Mutations of an antibody Fv against a Clostridioides difficile protein

The target is a putative transcriptional regulator from Clostridioides difficile.

Target sequence: MNYNLIKVIFSLFKKKSGYTFTNFLNKVRVEKSKKYILKKNLSILDVAVLIGFNSQNYYSIIFKKFNNFTPIEYKNIYN

Starting Fv, numbered sequentially along each chain: VH: QVQLQESGPGLVKPSETLSLTCTVSGFLDPKYAYHWVRQAPGKGLEWLGVILASGSAGYNTPFTSRLTISVDTSKNQFSLKLSSVTAADTAVYYCARNEDRAFFHWGQGTLVTVSS VL: EIVLTQSPDFQSVTPKEKVTITCRASQSVDDDLHWYQQKPDQSPKLLIKHASELMSGIPSRFSGSGSGTDFTLTINSLEAEDAATYYCQQVESLPFTFGQGTKLEIK

The two are predicted to dock like this:
Amino acid sequence: MNYNLIKVIFSLFKKKSGYTFTNFLNKVRVEKSKKYILKKNLSILDVAVLIGFNSQNYYSIIFKKFNNFTPIEYKNIYN
Amino acid sequence: QVQLQESGPGLVKPSETLSLTCTVSGFLDPKYAYHWVRQAPGKGLEWLGVILASGSAGYNTPFTSRLTISVDTSKNQFSLKLSSVTAADTAVYYCARNEDRAFFHWGQGTLVTVSS
Amino acid sequence: EIVLTQSPDFQSVTPKEKVTITCRASQSVDDDLHWYQQKPDQSPKLLIKHASELMSGIPSRFSGSGSGTDFTLTINSLEAEDAATYYCQQVESLPFTFGQGTKLEIK
């Protein structure tokens, strides 16, 4: 794929969506992670790895950015 | 058993800020979430928002611009401030705590009337 | 947002009759549906959690059933003390929402 075309696609994506491509990917990953957080047999670290984050700490920061709660806080709403 | 008790002024003037406090017996347990729910006279229950002992809060969509929920862990309290009130904000306000994914523990409720 | 629609809004019922109240969700809430009873001038009281689990201290004449989008609260032999308003609540996703309520009165 043409590198200049990829840059144009990412720039257009940001202009149309209000997100960088990485930020949008993180938003999608965080949203999909919500159902796994509620499973009793998965730790927050397990969920972070499953969804494709490199660390639990980074996952927690990104999750809180989009939801105003850390993953464990989100789980506790349902306790 | 945890007990919750609402307190605050029962009368608020239009355009002012409605302020309520819920006092929780024992301590604000970080394993649970604390909620505000209201009920206009003759109407149904309306969920307003939730707060954790950490101070992290979430709000129902119509209230995101006017509602702030906060905690004071040293006093075992969480509070509601609703700005720019109108007659439509007249309601009984309840605080509640979840247990096993349901609102098992409710305060008695406090009526707040918005009137000149 | 998940909308819960209850039926009926109001029902006047003879003692000892069976009463059925329904709650329909605009999308699946699995079994994350609870039922509350609210008597006049009182706070709501949790009757049934997770669609069908009767809370301790609630009379056995109360029962709940359903999953997904269609739920039912049943009172098998209505007693005078059951005059109240009944609410369903979903806790599948934020914002949490309640049904509009069903008011039961005794004839």

All structures and binding effects described here are computed predictions, not measurements.

Against the target, the VH S56A + VL F96N design is predicted to perform worse than the starting Fv, which serves as the template. In CDR-H2, VH Ser56 hydrogen-bonds to target Lys64 and Glu73 and rests against Phe69, while VL Phe96 in CDR-L3 contacts target Ile77 and Tyr78. The mutant cannot be placed reliably. Loss of the hydroxyl, the aromatic ring or both may be responsible.

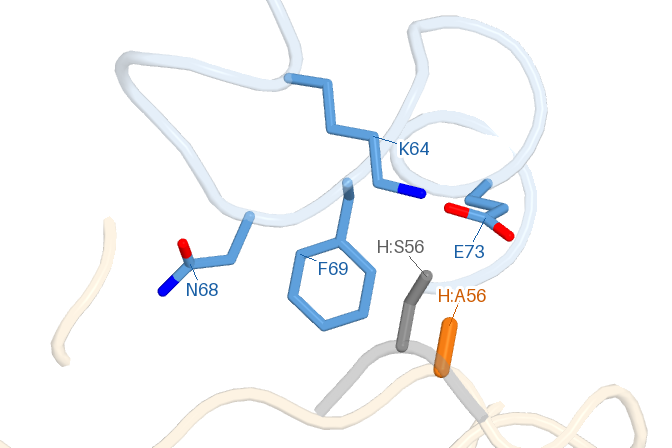
VH S56A near target Lys64, Phe69 and Glu73, with the old side chain gray, the new one orange and target residues blue. Here and below, any dashes link polar atoms that lie close in one sampled model; the text goes by what most predictions agree on, which may be fewer bonds.

For VH N98S, the computed consequence is that binding worsens sharply. In the template, VH Asn98 of CDR-H3 hydrogen-bonds to the target backbone at Asn76, Ile77 and Asn79. A small polar serine may neither reach this backbone nor fill the space beside it, although there is no dependable model of the mutant complex to confirm this.

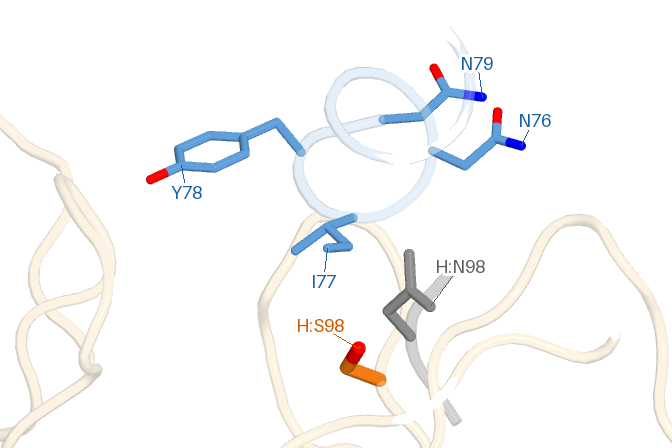
VH N98S beside target Asn76, Ile77, Tyr78 and Asn79.

VH A33Q + N98Y is expected to make the Fv bind worse. VH Ala33 in CDR-H1 lies against target Ile77, within the stretch that VH Asn98 contacts. Both replacements are larger and could crowd this segment, but the binding mode is uncertain and their effects cannot be separated.

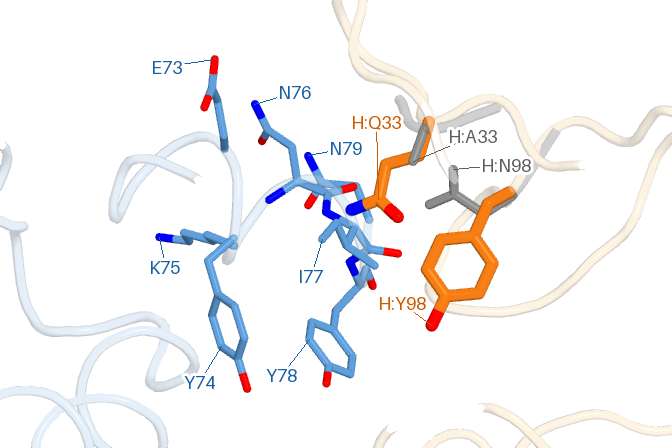
VH A33Q + N98Y laid onto the template's pose, with target residues Glu73 through Asn79.

Against the target, the VH S56Y + VL F96I design is predicted to perform far worse than the template. Tyrosine puts a bulky ring where VH Ser56 fits among target Lys64, Phe69 and Glu73. Isoleucine keeps VL position 96 hydrophobic but removes the aromatic ring that meets target Ile77 and Tyr78. No reliable complex emerges, so crowding and poorer packing are only possible explanations.

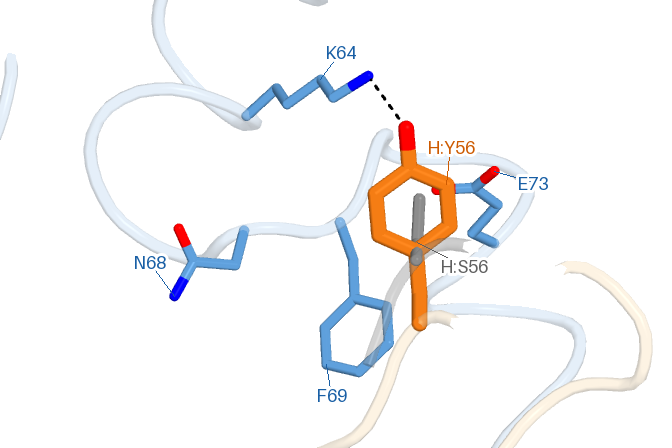
VH S56Y among target Lys64, Asn68, Phe69 and Glu73.

For VH N98R, modelled binding holds at about the same level, and the template is unchanged. Where asparagine hydrogen-bonds to the backbone of target Asn76, Ile77 and Asn79, arginine bonds to that of Ile77 and Tyr78 and lies along Tyr78. VL Leu94 gains packing against target Ile77 and a backbone hydrogen bond to Tyr78, while packing is lost between VH Tyr32 and target Asn79 and between VH Arg101 and target Tyr78. The gains and losses appear to cancel.

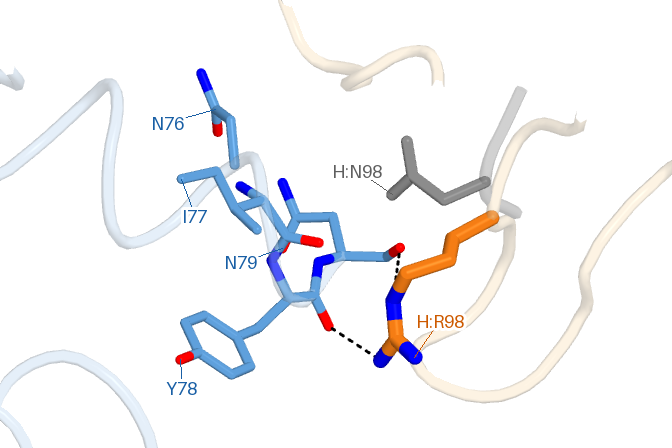
VH N98R beside target Asn76, Ile77, Tyr78 and Asn79.

VH K31N is expected to make the Fv bind no differently, and it is not kept. This CDR-H1 residue hydrogen-bonds to target Asn79 through its backbone, whether it is lysine or asparagine. A main-chain contact plausibly explains why the side chain matters little.

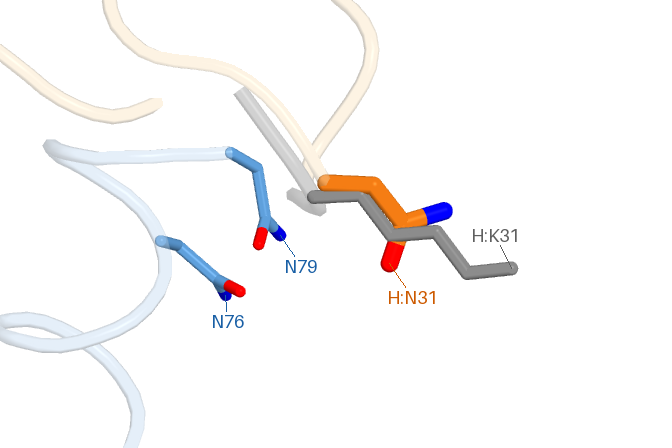
VH K31N near target Asn76 and Asn79.

The VH L52Y + D100Y form is predicted to perform far worse than the template. VH Leu52 in CDR-H2 sits against target Phe69 and Glu73, and VH Asp100 in CDR-H3 shares a backbone-to-backbone hydrogen bond with target Asn79. The mutant's placement is unresolved. Either ring could be too bulky for its site or could disturb its loop.

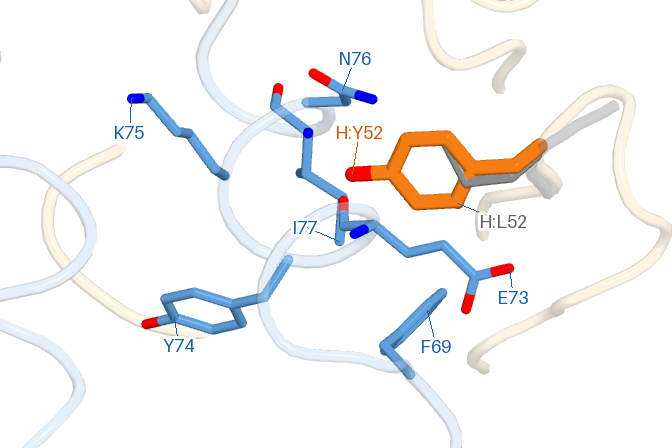
VH L52Y laid onto the template's pose, near target Phe69, Glu73, Asn76 and Ile77.

With VH L52N + N98P, computed binding worsens greatly. Asparagine brings a polar amide to the spot where leucine meets target Phe69, and proline cannot supply the side-chain hydrogen bonds of VH Asn98. The mutant yields no trustworthy pose, and this design alone does not show which mutation is at fault.

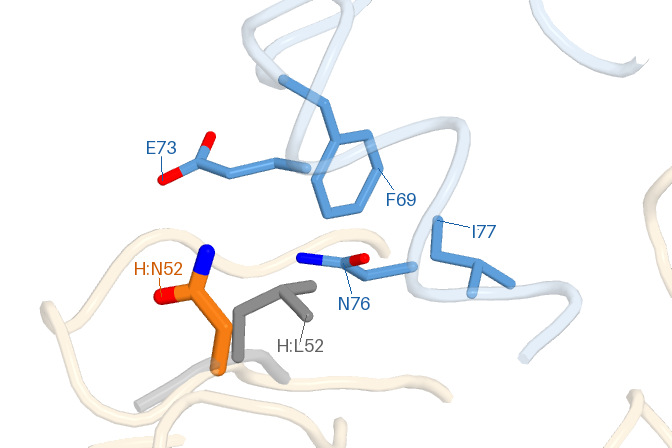
VH L52N laid onto the template's pose, near target Phe69, Glu73, Asn76 and Ile77.

VH A33G is predicted to make the Fv bind better, and this design becomes the template. The alanine methyl group contacts target Ile77, whereas glycine only grazes Asn76 and Ile77. VH Val50 now packs against target Ile77, suggesting that removing the methyl lets this hydrophobic side chain settle further into the binding site.

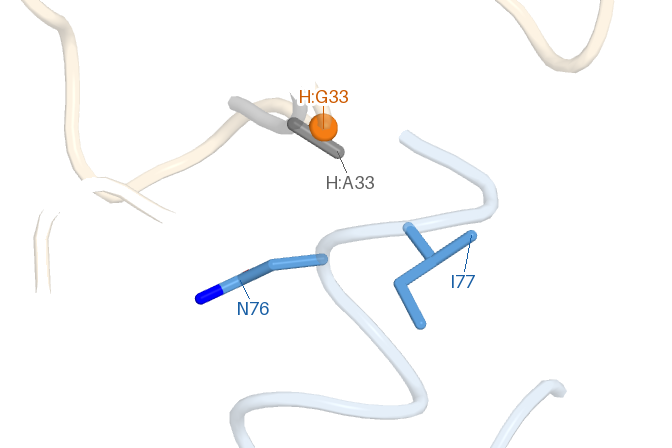
VH A33G beside target Asn76 and Ile77.

Against the target, the VH G58E form is expected to perform far worse than the new template. VH Gly58 in CDR-H2 makes only marginal contact with target Phe69. Glutamate adds bulk and charge near that aromatic ring and may also restrict the loop's conformation, though no reliable structure is available to test either idea.

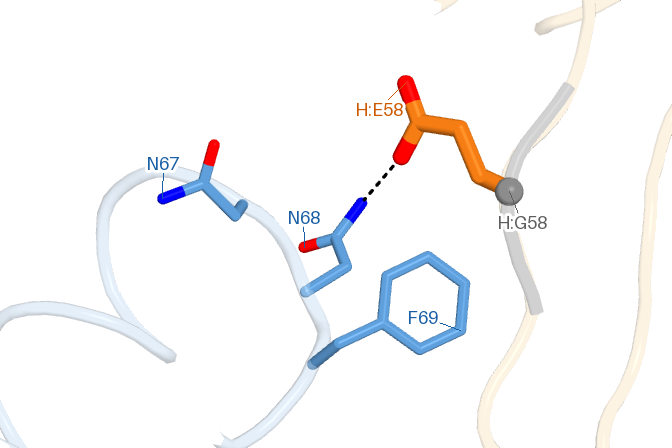
VH G58E near target Asn67, Asn68 and Phe69.

The predicted consequence of VH P30N is weaker binding. Both proline and asparagine at this CDR-H1 position hydrogen-bond through their backbone to target Asn76, so the contacts do not explain the decline. One possibility is that the rigid proline helps to hold the loop in shape.

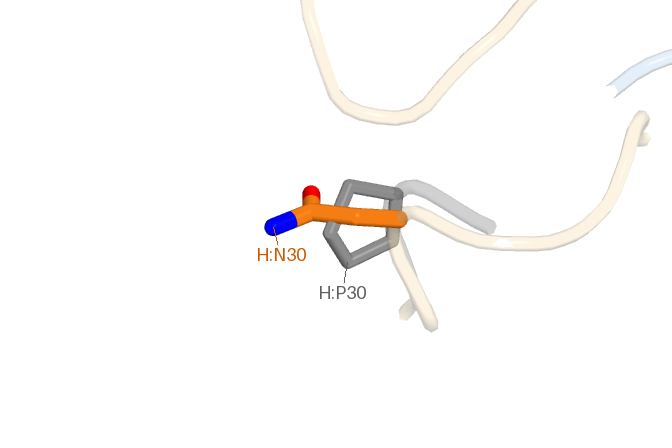
VH P30N, with no target residue close enough to be drawn.

VH K31N, now made in the template carrying VH Gly33, again leaves computed binding about the same and is not retained. The backbone hydrogen bond to target Asn79 persists, consistent with the lysine's charge contributing little here.

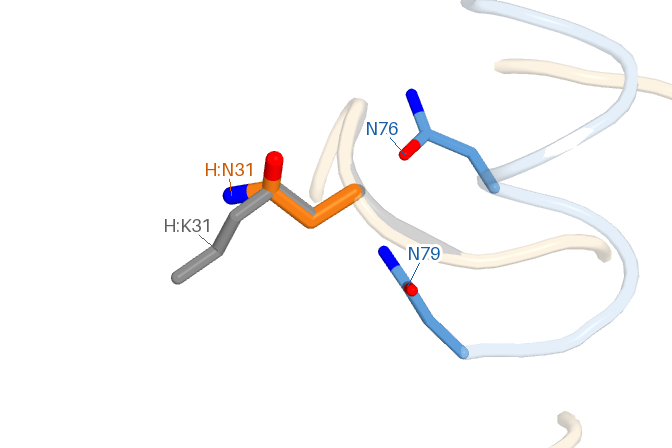
VH K31N near target Asn76 and Asn79.

The VH S56L design is predicted to perform far worse than the template. Leucine might seem a suitable partner for target Phe69, but it is larger than serine and cannot hydrogen-bond to target Lys64 or Glu73 through its side chain. Although the mutant has no well-defined pose, this single mutation suggests that the site needs a small polar residue.

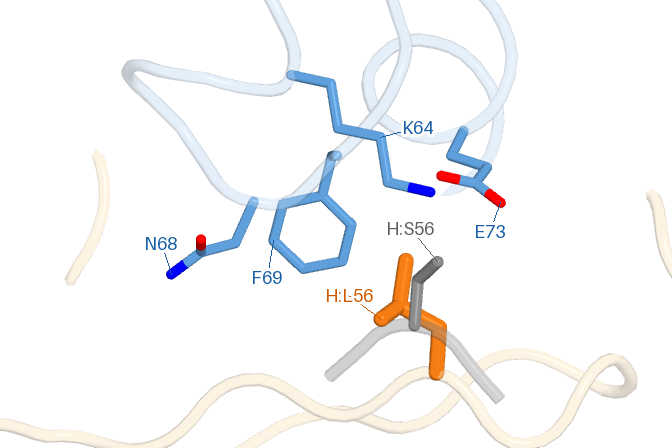
VH S56L among target Lys64, Asn68, Phe69 and Glu73.

With VH L52V + N98P, modelled binding improves, and both mutations enter the template. Valine keeps the packing against target Phe69 and Glu73 but gives up the contacts that leucine makes with Asn76 and Ile77 in the preceding template. Proline only brushes target Ile77 and Asn79, and the hydrogen bonds of VH Asn98 and Asp100 to the target disappear. These losses do not explain the gain, which might reflect a better fit or a stiffer CDR-H3. The contrast with VH L52N + N98P points to a hydrophobic preference at position 52, although that design also lacks VH Gly33.

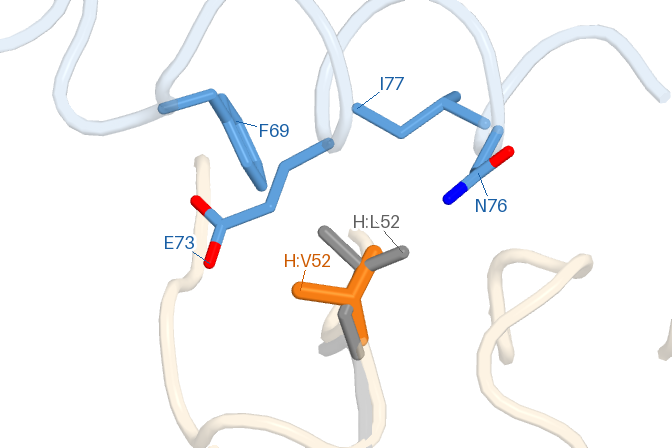
VH L52V beside target Phe69, Glu73, Asn76 and Ile77.

VH Y32W + S56T is expected to make the Fv bind far worse. Tryptophan in CDR-H1 lies against target Asn79, as tyrosine does. Threonine contacts target Asn68, Phe69 and Glu73 and keeps the hydrogen bond to Glu73, but loses the one to Lys64. The backbone of VL Glu92 gains a hydrogen bond to target Tyr78. The missing lysine bond or the added bulk at either position may outweigh the new contacts.

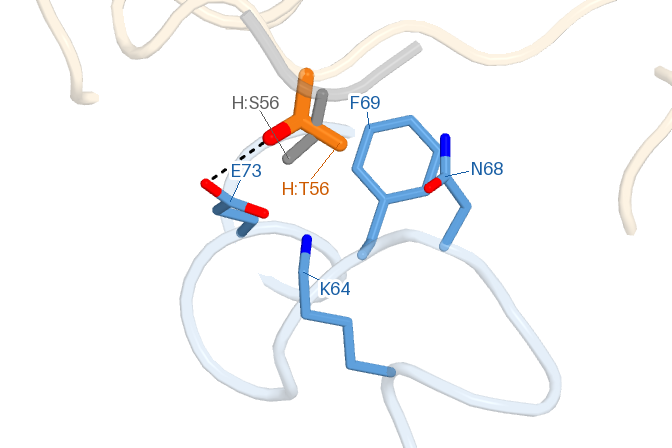
VH S56T among target Lys64, Asn68, Phe69 and Glu73.

Against the target, the VH K31R + S54G form is predicted to perform worse than the template. Arginine preserves the backbone hydrogen bond to target Asn79. In CDR-H2, glycine loses the bond from VH Ser54 to target Glu73 and makes no lasting contact in its place. That loss is the likelier cause, though the mutation is not tested alone.

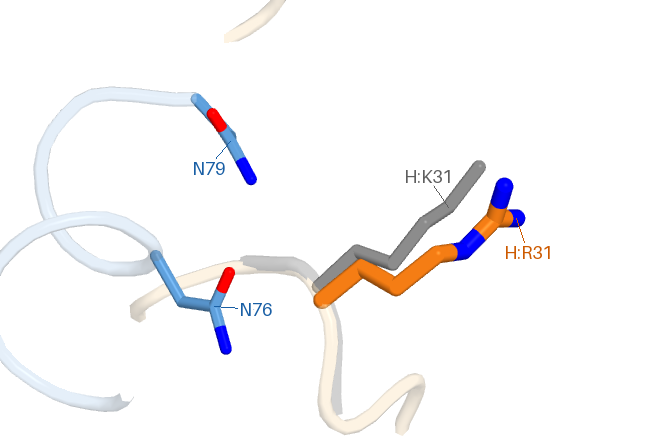
VH K31R near target Asn76 and Asn79.

For VH R101N + VL V91A, the computed result is improved binding, and both mutations are kept. VH Arg101 in CDR-H3 rests against target Tyr78, whereas asparagine hydrogen-bonds to that residue's backbone and makes a main-chain bond with target Asn79. VL position 91 in CDR-L3 only skims target Tyr78 before and after, while VL Leu94 gains packing against target Ile77. The shorter side chains may let the end of the target chain fit more closely, but neither can be credited separately.

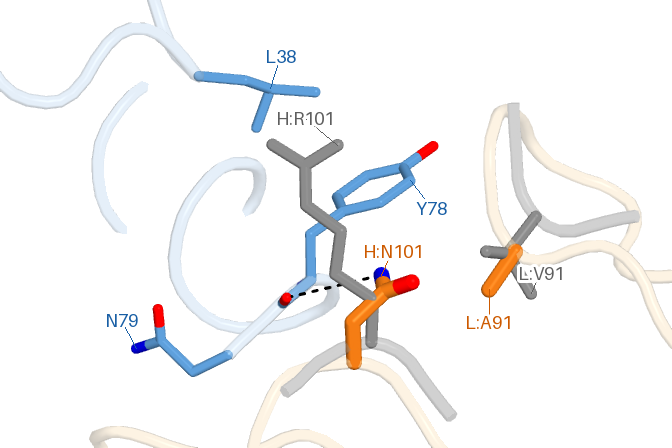
VH R101N + VL V91A near target Leu38, Tyr78 and Asn79.

The best design of the series carries VH A33G + L52V + N98P + R101N and VL V91A. It is predicted to bind far better than the starting Fv, with moderate confidence in the modelled interface.

Its sequence: VH: QVQLQESGPGLVKPSETLSLTCTVSGFLDPKYGYHWVRQAPGKGLEWLGVIVASGSAGYNTPFTSRLTISVDTSKNQFSLKLSSVTAADTAVYYCARPEDNAFFHWGQGTLVTVSS VL: EIVLTQSPDFQSVTPKEKVTITCRASQSVDDDLHWYQQKPDQSPKLLIKHASELMSGIPSRFSGSGSGTDFTLTINSLEAEDAATYYCQQAESLPFTFGQGTKLEIK

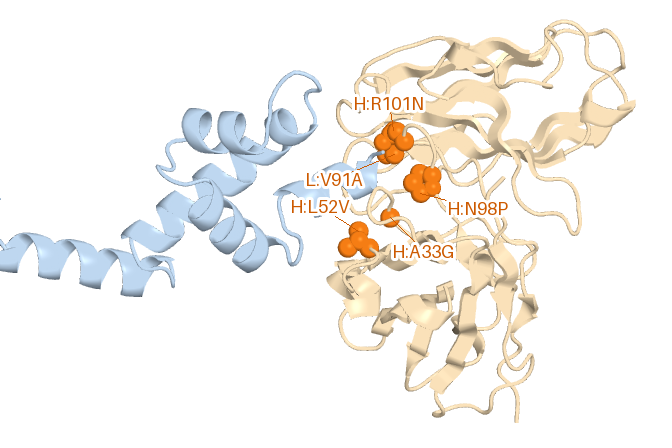
The whole final complex, with the target pale blue, the Fv pale orange and side chains that differ from the start as orange spheres.

The predictions favor a binder that engages two neighboring target patches. Around target Lys64, Asn68, Phe69 and Glu73, they favor small hydroxyl side chains at VH Ser54 and Ser56 and a compact hydrophobic residue at VH position 52, supported by a backbone hydrogen bond from VH Ala57 to target Asn68. Along target Asn76 to Asn79, they favor backbone hydrogen bonds from VH Pro30 and Lys31, packing from VH Tyr32, and a hydrophobic seat for target Ile77 and Tyr78 formed by VH Val50, VL Leu94 and VL Phe96, with VH Gly33 apparently leaving room. VH Pro98 and the hydrogen-bonding VH Asn101 are each favored as part of a pair of mutations.

The predictions argue against leucine at VH position 56, glutamate at VH 58, serine at VH 98 and asparagine at VH 30. Every design that replaces VH Ser56 or VL Phe96, or puts tyrosine or asparagine at VH 52, is expected to bind worse, although most carry a second mutation. Overall, the predictions favor compact side chains that leave space for the target over added bulk.